User: A tryptophan sits among the helices of the binding site on my target, the Mug135-like C-terminal domain-containing protein from Piloderma croceum. What does a minibinder need to fit this surface?

Target: MADLAPAIPPVPRPPLNNIINLPPLPENPPVSKNVVEGYRYKEDMAVAHEAGLVSDDHLANAFTYQLNLVQARASTDAAPAWFHVAMQQLLDPIKQRLDRLTALSTQTARLSAVSYNLQAASGTARDFEIVPFRDGSDPTSAPHELCPLLNSAVITALTPQESRDYYRGYYAAGGNLPAMDRRLELIRAAVGCKYT

Starting binder: SSRIRELIRELERFAEDMDDPYIQGMLEFFIVVADFIDDDDDEEFERLFRRFIRNFIREAESEGYPELARVLRRFLR

Advisor: That tryptophan is W82, and the starting binder meets it with M26, F52, N55 and E59. The binder's second and third helices also cover a nonpolar stretch of the target that includes F63, V70, F83, L90 and I94. All the complexes here are computed models, and the outcomes drawn from them are predictions, not measurements. Each variant is compared with the parent sequence, meaning the best design up to that point.

User: What does F52V/F56I do to the binder?

Advisor: F52V/F56I ranks far worse, so the starting design remains the parent sequence. In the binder's third helix, F52 lies against the target's W82, F83, A86 and L90, while F56 only grazes W82. With both rings replaced by smaller, branched side chains, the binder cannot be placed reliably. Lost nonpolar bulk is a plausible cause, though neither mutation can be blamed alone.

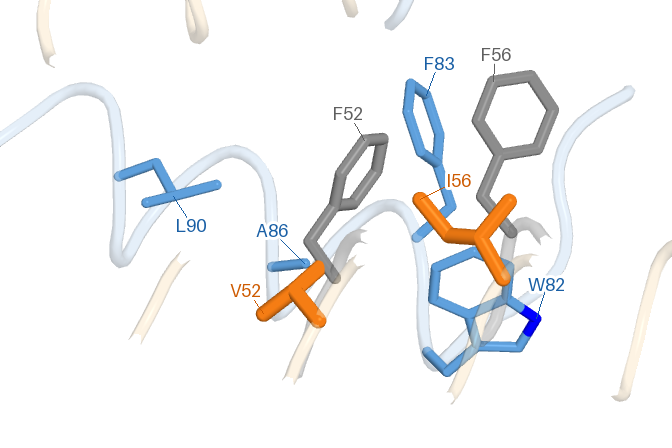
F52V/F56I is laid onto the earlier design's pose, with old side chains in gray, new ones in orange and target residues W82, F83, A86 and L90 in blue. Dashes in these pictures mark polar contacts in a single prediction; some don't hold up in repeat predictions, and the text doesn't count them.

User: What about F45L, in the same helix?

Advisor: F45L ranks better and is carried forward. The phenylalanine touches the target's L90, P93 and I94, and leucine keeps L90 and I94. Elsewhere, binder F30 gains contact with target W82, while binder Q24 loses its hydrogen bond to target S32. A smaller side chain that is still nonpolar may let the helices settle together more comfortably.

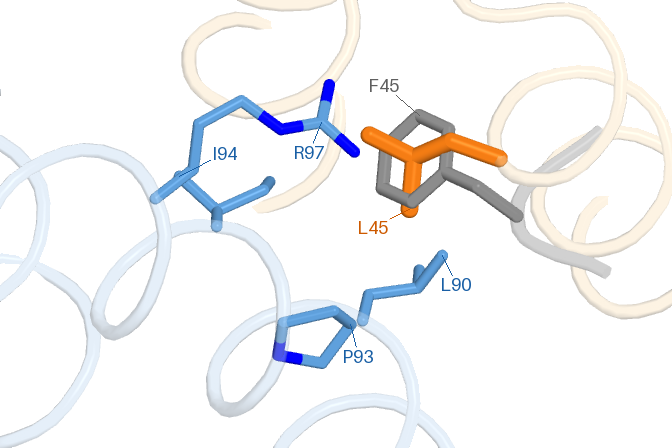
F45L is shown beside target residues L90, P93, I94 and R97.

User: How does E12H fare?

Advisor: It ranks better, and E12H joins F45L in the parent sequence. The glutamate, in the binder's first helix, makes only a glancing contact with target Y39, whereas histidine rests against it. The hydrogen bond from binder Q24 to target S32 also returns. The tyrosine ring probably favors a largely neutral neighbor over a carboxylate.

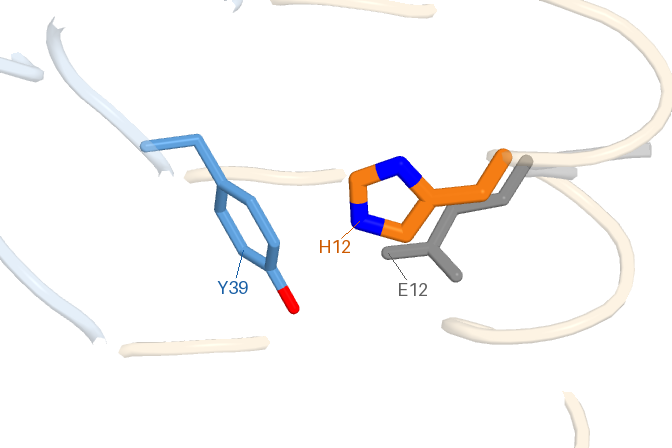
E12H is shown next to target Y39.

User: And if binder position 45 becomes glutamine, L45Q?

Advisor: L45Q ranks far worse, so leucine stays. Glutamine still reaches target I94 and even forms a hydrogen bond to the backbone of L90, but binder F30 loses the target's W82 and F83, and binder F29 loses A86. The hydrogen bond likely fails to repay the cost of burying a polar amide on this greasy patch.

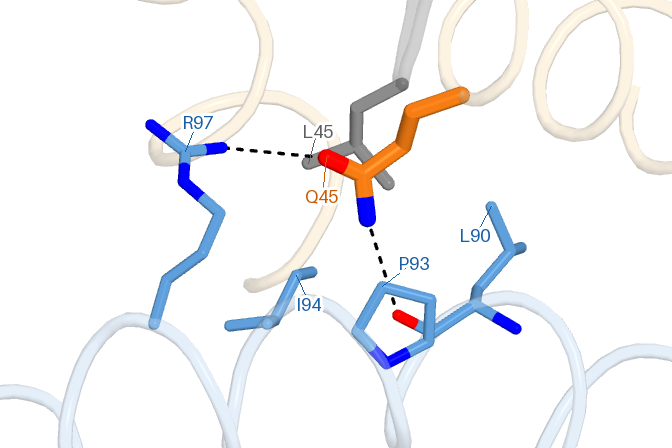
L45Q appears with target residues L90, P93, I94 and R97.

User: What happens with H12M?

Advisor: H12M ranks about the same, and the parent sequence keeps histidine. Methionine holds on to target Y39 and adds V36, although binder F30 slips away from the target's W82 and F83. Since both histidine and methionine serve, position 12 seems to need a neutral side chain that can cover the tyrosine, with or without a ring.

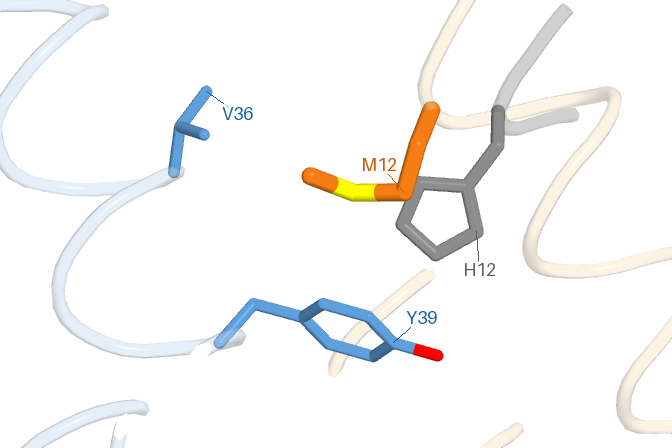
H12M is drawn with target residues V36 and Y39.

User: What comes of L48T/F56M?

Advisor: The ranking is essentially unchanged for L48T/F56M, and neither mutation is kept. Both third-helix positions retain their target partners: threonine meets Q89 and L90 as leucine does, and methionine takes over from phenylalanine against W82. Contacts elsewhere are both gained and lost, perhaps offsetting one another.

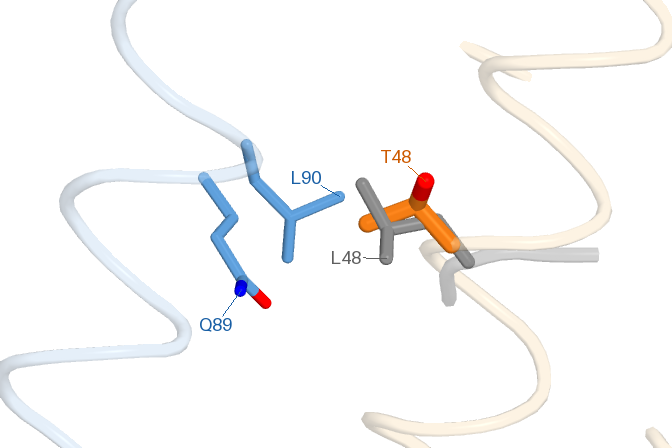
L48T is shown against target residues Q89 and L90.

User: How about F29M/E59I?

Advisor: F29M/E59I ranks far worse and is dropped. In the parent sequence, F29 extends from the second helix into a cluster formed by the target's F83, A86, M87, L90 and L91. Binder E59, in the third helix, leans on target W82 and hydrogen-bonds to it. The variant has no dependable modeled arrangement, so its contacts are unknown. Losing the ring, the hydrogen bond or both could be responsible.

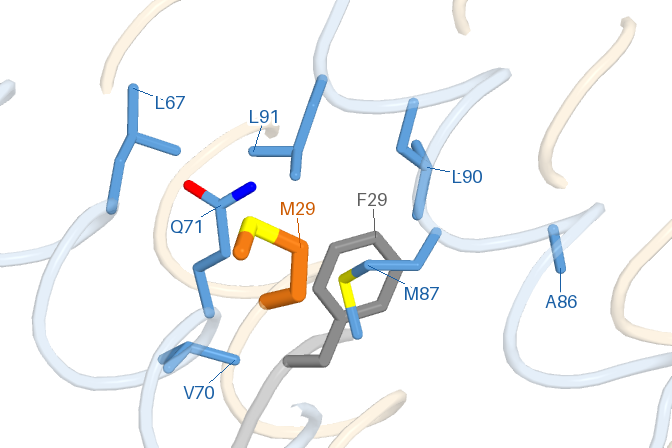
F29M is shown among target residues including V70, A86, M87, L90 and L91.

User: Where does D35G/N55M land?

Advisor: D35G/N55M ranks worse, leaving the parent sequence as it is. Binder D35, in the second helix, forms a salt bridge with target K42 despite sitting near the like-charged E43. Glycine gives that up and only brushes target F63, while methionine at binder position 55 still meets W82. The missing salt bridge and glycine's tendency to loosen helices are reasonable suspects, but the two mutations are not tested separately.

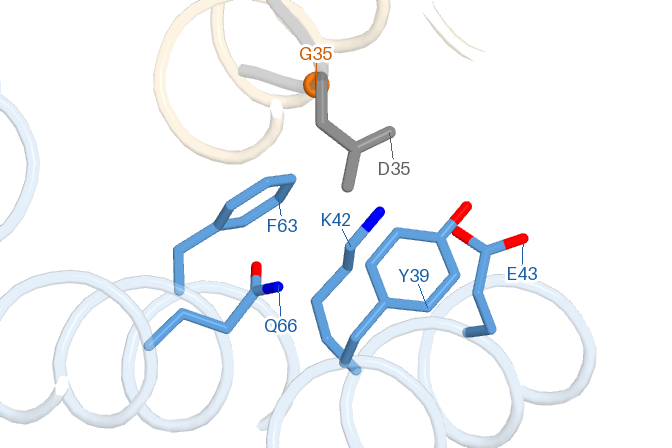
D35G appears with target residues Y39, K42, E43, F63 and Q66.

User: What does L48V do?

Advisor: L48V ranks level with the parent sequence, which keeps leucine. Valine stays on target L90 but loses Q89, and the binder's neighboring F49 picks up L90. Together with the threonine variant, this suggests that position 48 tolerates shorter side chains.

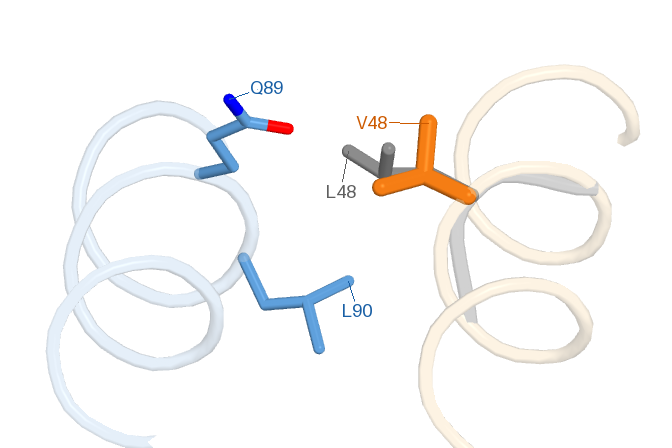
L48V is drawn beside target residues Q89 and L90.

User: And D39Y/N55Q?

Advisor: D39Y/N55Q ranks better, and both mutations enter the parent sequence. Binder D39, in the second helix, touches target F63, and the tyrosine replacing it covers both F63 and L59. Glutamine at position 55 maintains the contact with target W82, and binder Y22 gains target A78. An aromatic ring plausibly suits those nonpolar neighbors better than a charge does, though the gain belongs to the pair.

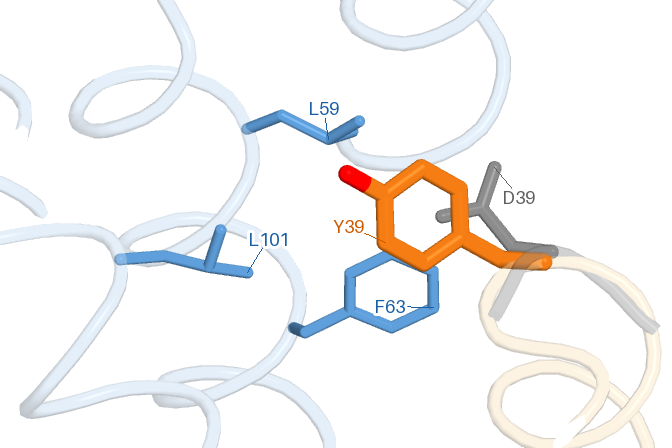
The binder's D39Y is shown with target residues L59, F63 and L101.

User: What is the result for F29H/F36Y?

Advisor: F29H/F36Y ranks about the same and is not adopted. Histidine keeps the target's V70, F83 and M87 but no longer reaches L90 or L91. Farther along the second helix, tyrosine meets target F63, I94, R97 and L98, just as F36 does. Binder V33 gains target L91, while the hydrogen bonds to target S32 disappear. Keeping flat rings at both positions may preserve enough of the fit.

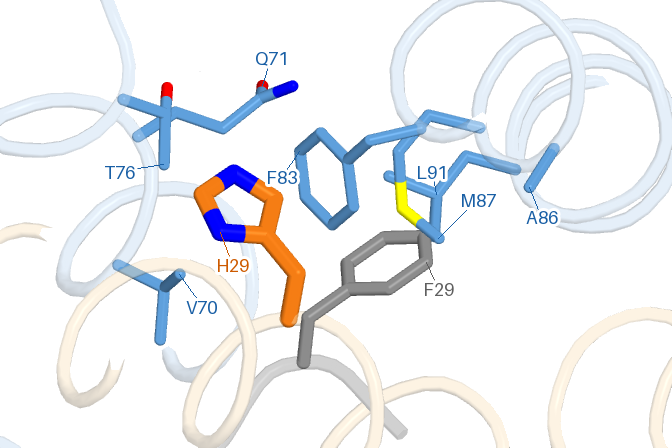
F29H appears among target residues including V70, F83, M87 and L91.

User: How does E28R/F36V compare?

Advisor: E28R/F36V ranks worse, so the parent sequence stands. Binder E28, in the second helix, hydrogen-bonds to target S32, forms a salt bridge with R73 and touches V35. Arginine retains only V35 and puts a positive charge near R73. Valine at position 36 keeps target F63 and I94 but falls short of R97 and L98. Either the charge reversal or the reduced coverage could explain the drop.

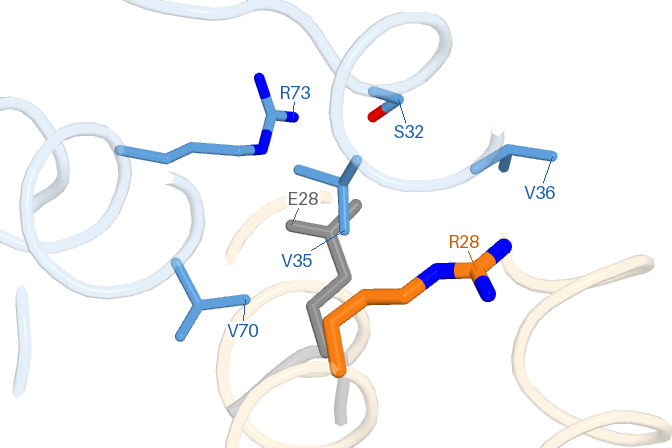
E28R is shown with target residues S32, V35, V36, V70 and R73.

User: What about F36Y/R58A?

Advisor: With F36Y/R58A the ranking holds steady, and neither mutation is carried forward. Tyrosine lies against target F63, I94 and L98, this time without R97. Binder position 58, in the third helix, has no consistent target partner as either arginine or alanine. Position 36 again appears to accept either aromatic ring.

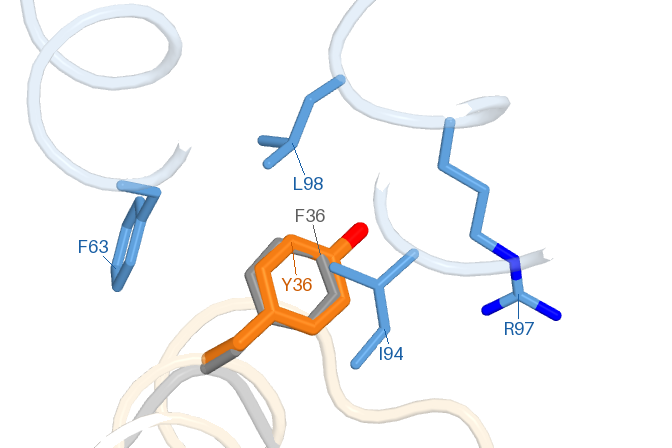
F36Y is drawn with target residues F63, I94, R97 and L98.

User: What happens with E28V/F52Y?

Advisor: E28V/F52Y ranks on a par with the parent sequence and does not replace it. Valine gives up the polar links to target S32 and R73, but keeps V35 and adds V70. Tyrosine at position 52 stays on target A86 and Q89, trading V85 and L90 for a hydrogen bond to Q89. The E28 salt bridge therefore seems replaceable, at least when other contacts arrive with the change.

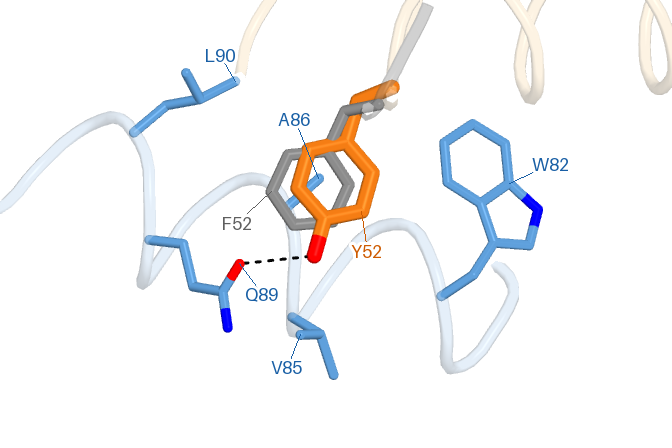
F52Y appears beside target residues W82, V85, A86, Q89 and L90.

User: And Y22I/F30L?

Advisor: Y22I/F30L makes no clear difference to the ranking, so both second-helix residues stay as they are. Isoleucine meets A78 and A79 in the target's loop, where tyrosine meets A78 and P80. Leucine loses F30's hold on target W82 and F83 and finds no lasting substitute. The contacts do not explain why that loss costs so little.

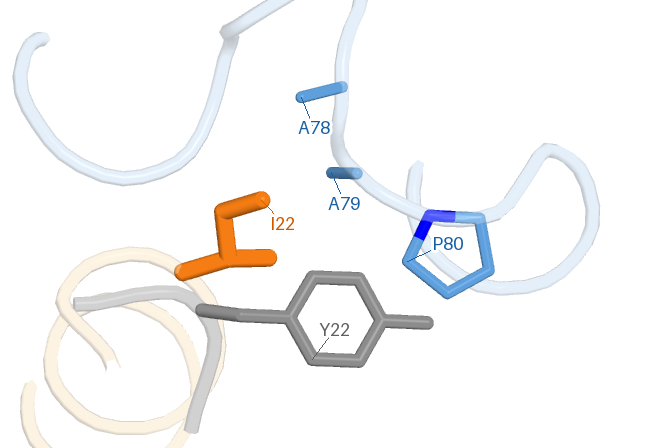
Y22I is shown with target residues A78, A79 and P80.

User: Which design is best overall?

Advisor: The one carrying E12H/D39Y/F45L/N55Q. It ranks far better than the starting binder, and its interface is predicted with confidence.

Final binder: SSRIRELIRELHRFAEDMDDPYIQGMLEFFIVVADFIDYDDDEELERLFRRFIRQFIREAESEGYPELARVLRRFLR

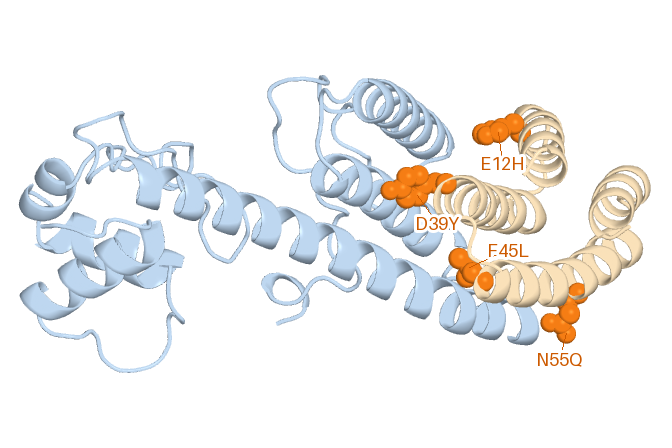
The whole final complex is shown with the target in pale blue, the binder in pale orange and the side chains that differ from the start as orange spheres.

User: So what does this target want from a binder?

Advisor: The predictions favor a broad nonpolar face. At its center, binder F29, V32, V33, F36 and F52 cover the target's helices around F63, V70, F83, L90 and I94. Rings look preferable at positions 29, 36 and 52: variants with other rings hold their rank and those without rank worse, though each includes a second mutation. Binder M26, F30, Q55, F56 and E59 surround target W82, with E59 supplying a hydrogen bond.

Around that center, the predictions favor leucine at position 45, histidine or methionine at position 12 against target Y39, and tyrosine at binder position 39 paired with glutamine at 55. Binder E28, D35 and D40 complement the target's R73, K42 and R97, although E28 appears replaceable. Positions 22, 30, 48 and 58 tolerate the substitutions tried.

The clearest thing to avoid is a polar side chain such as glutamine at position 45, even when it adds a hydrogen bond. The paired mutations also argue, less directly, against swapping the central rings for valine or methionine, removing the hydrogen bond to W82, placing glycine at position 35 or facing target R73 with another arginine.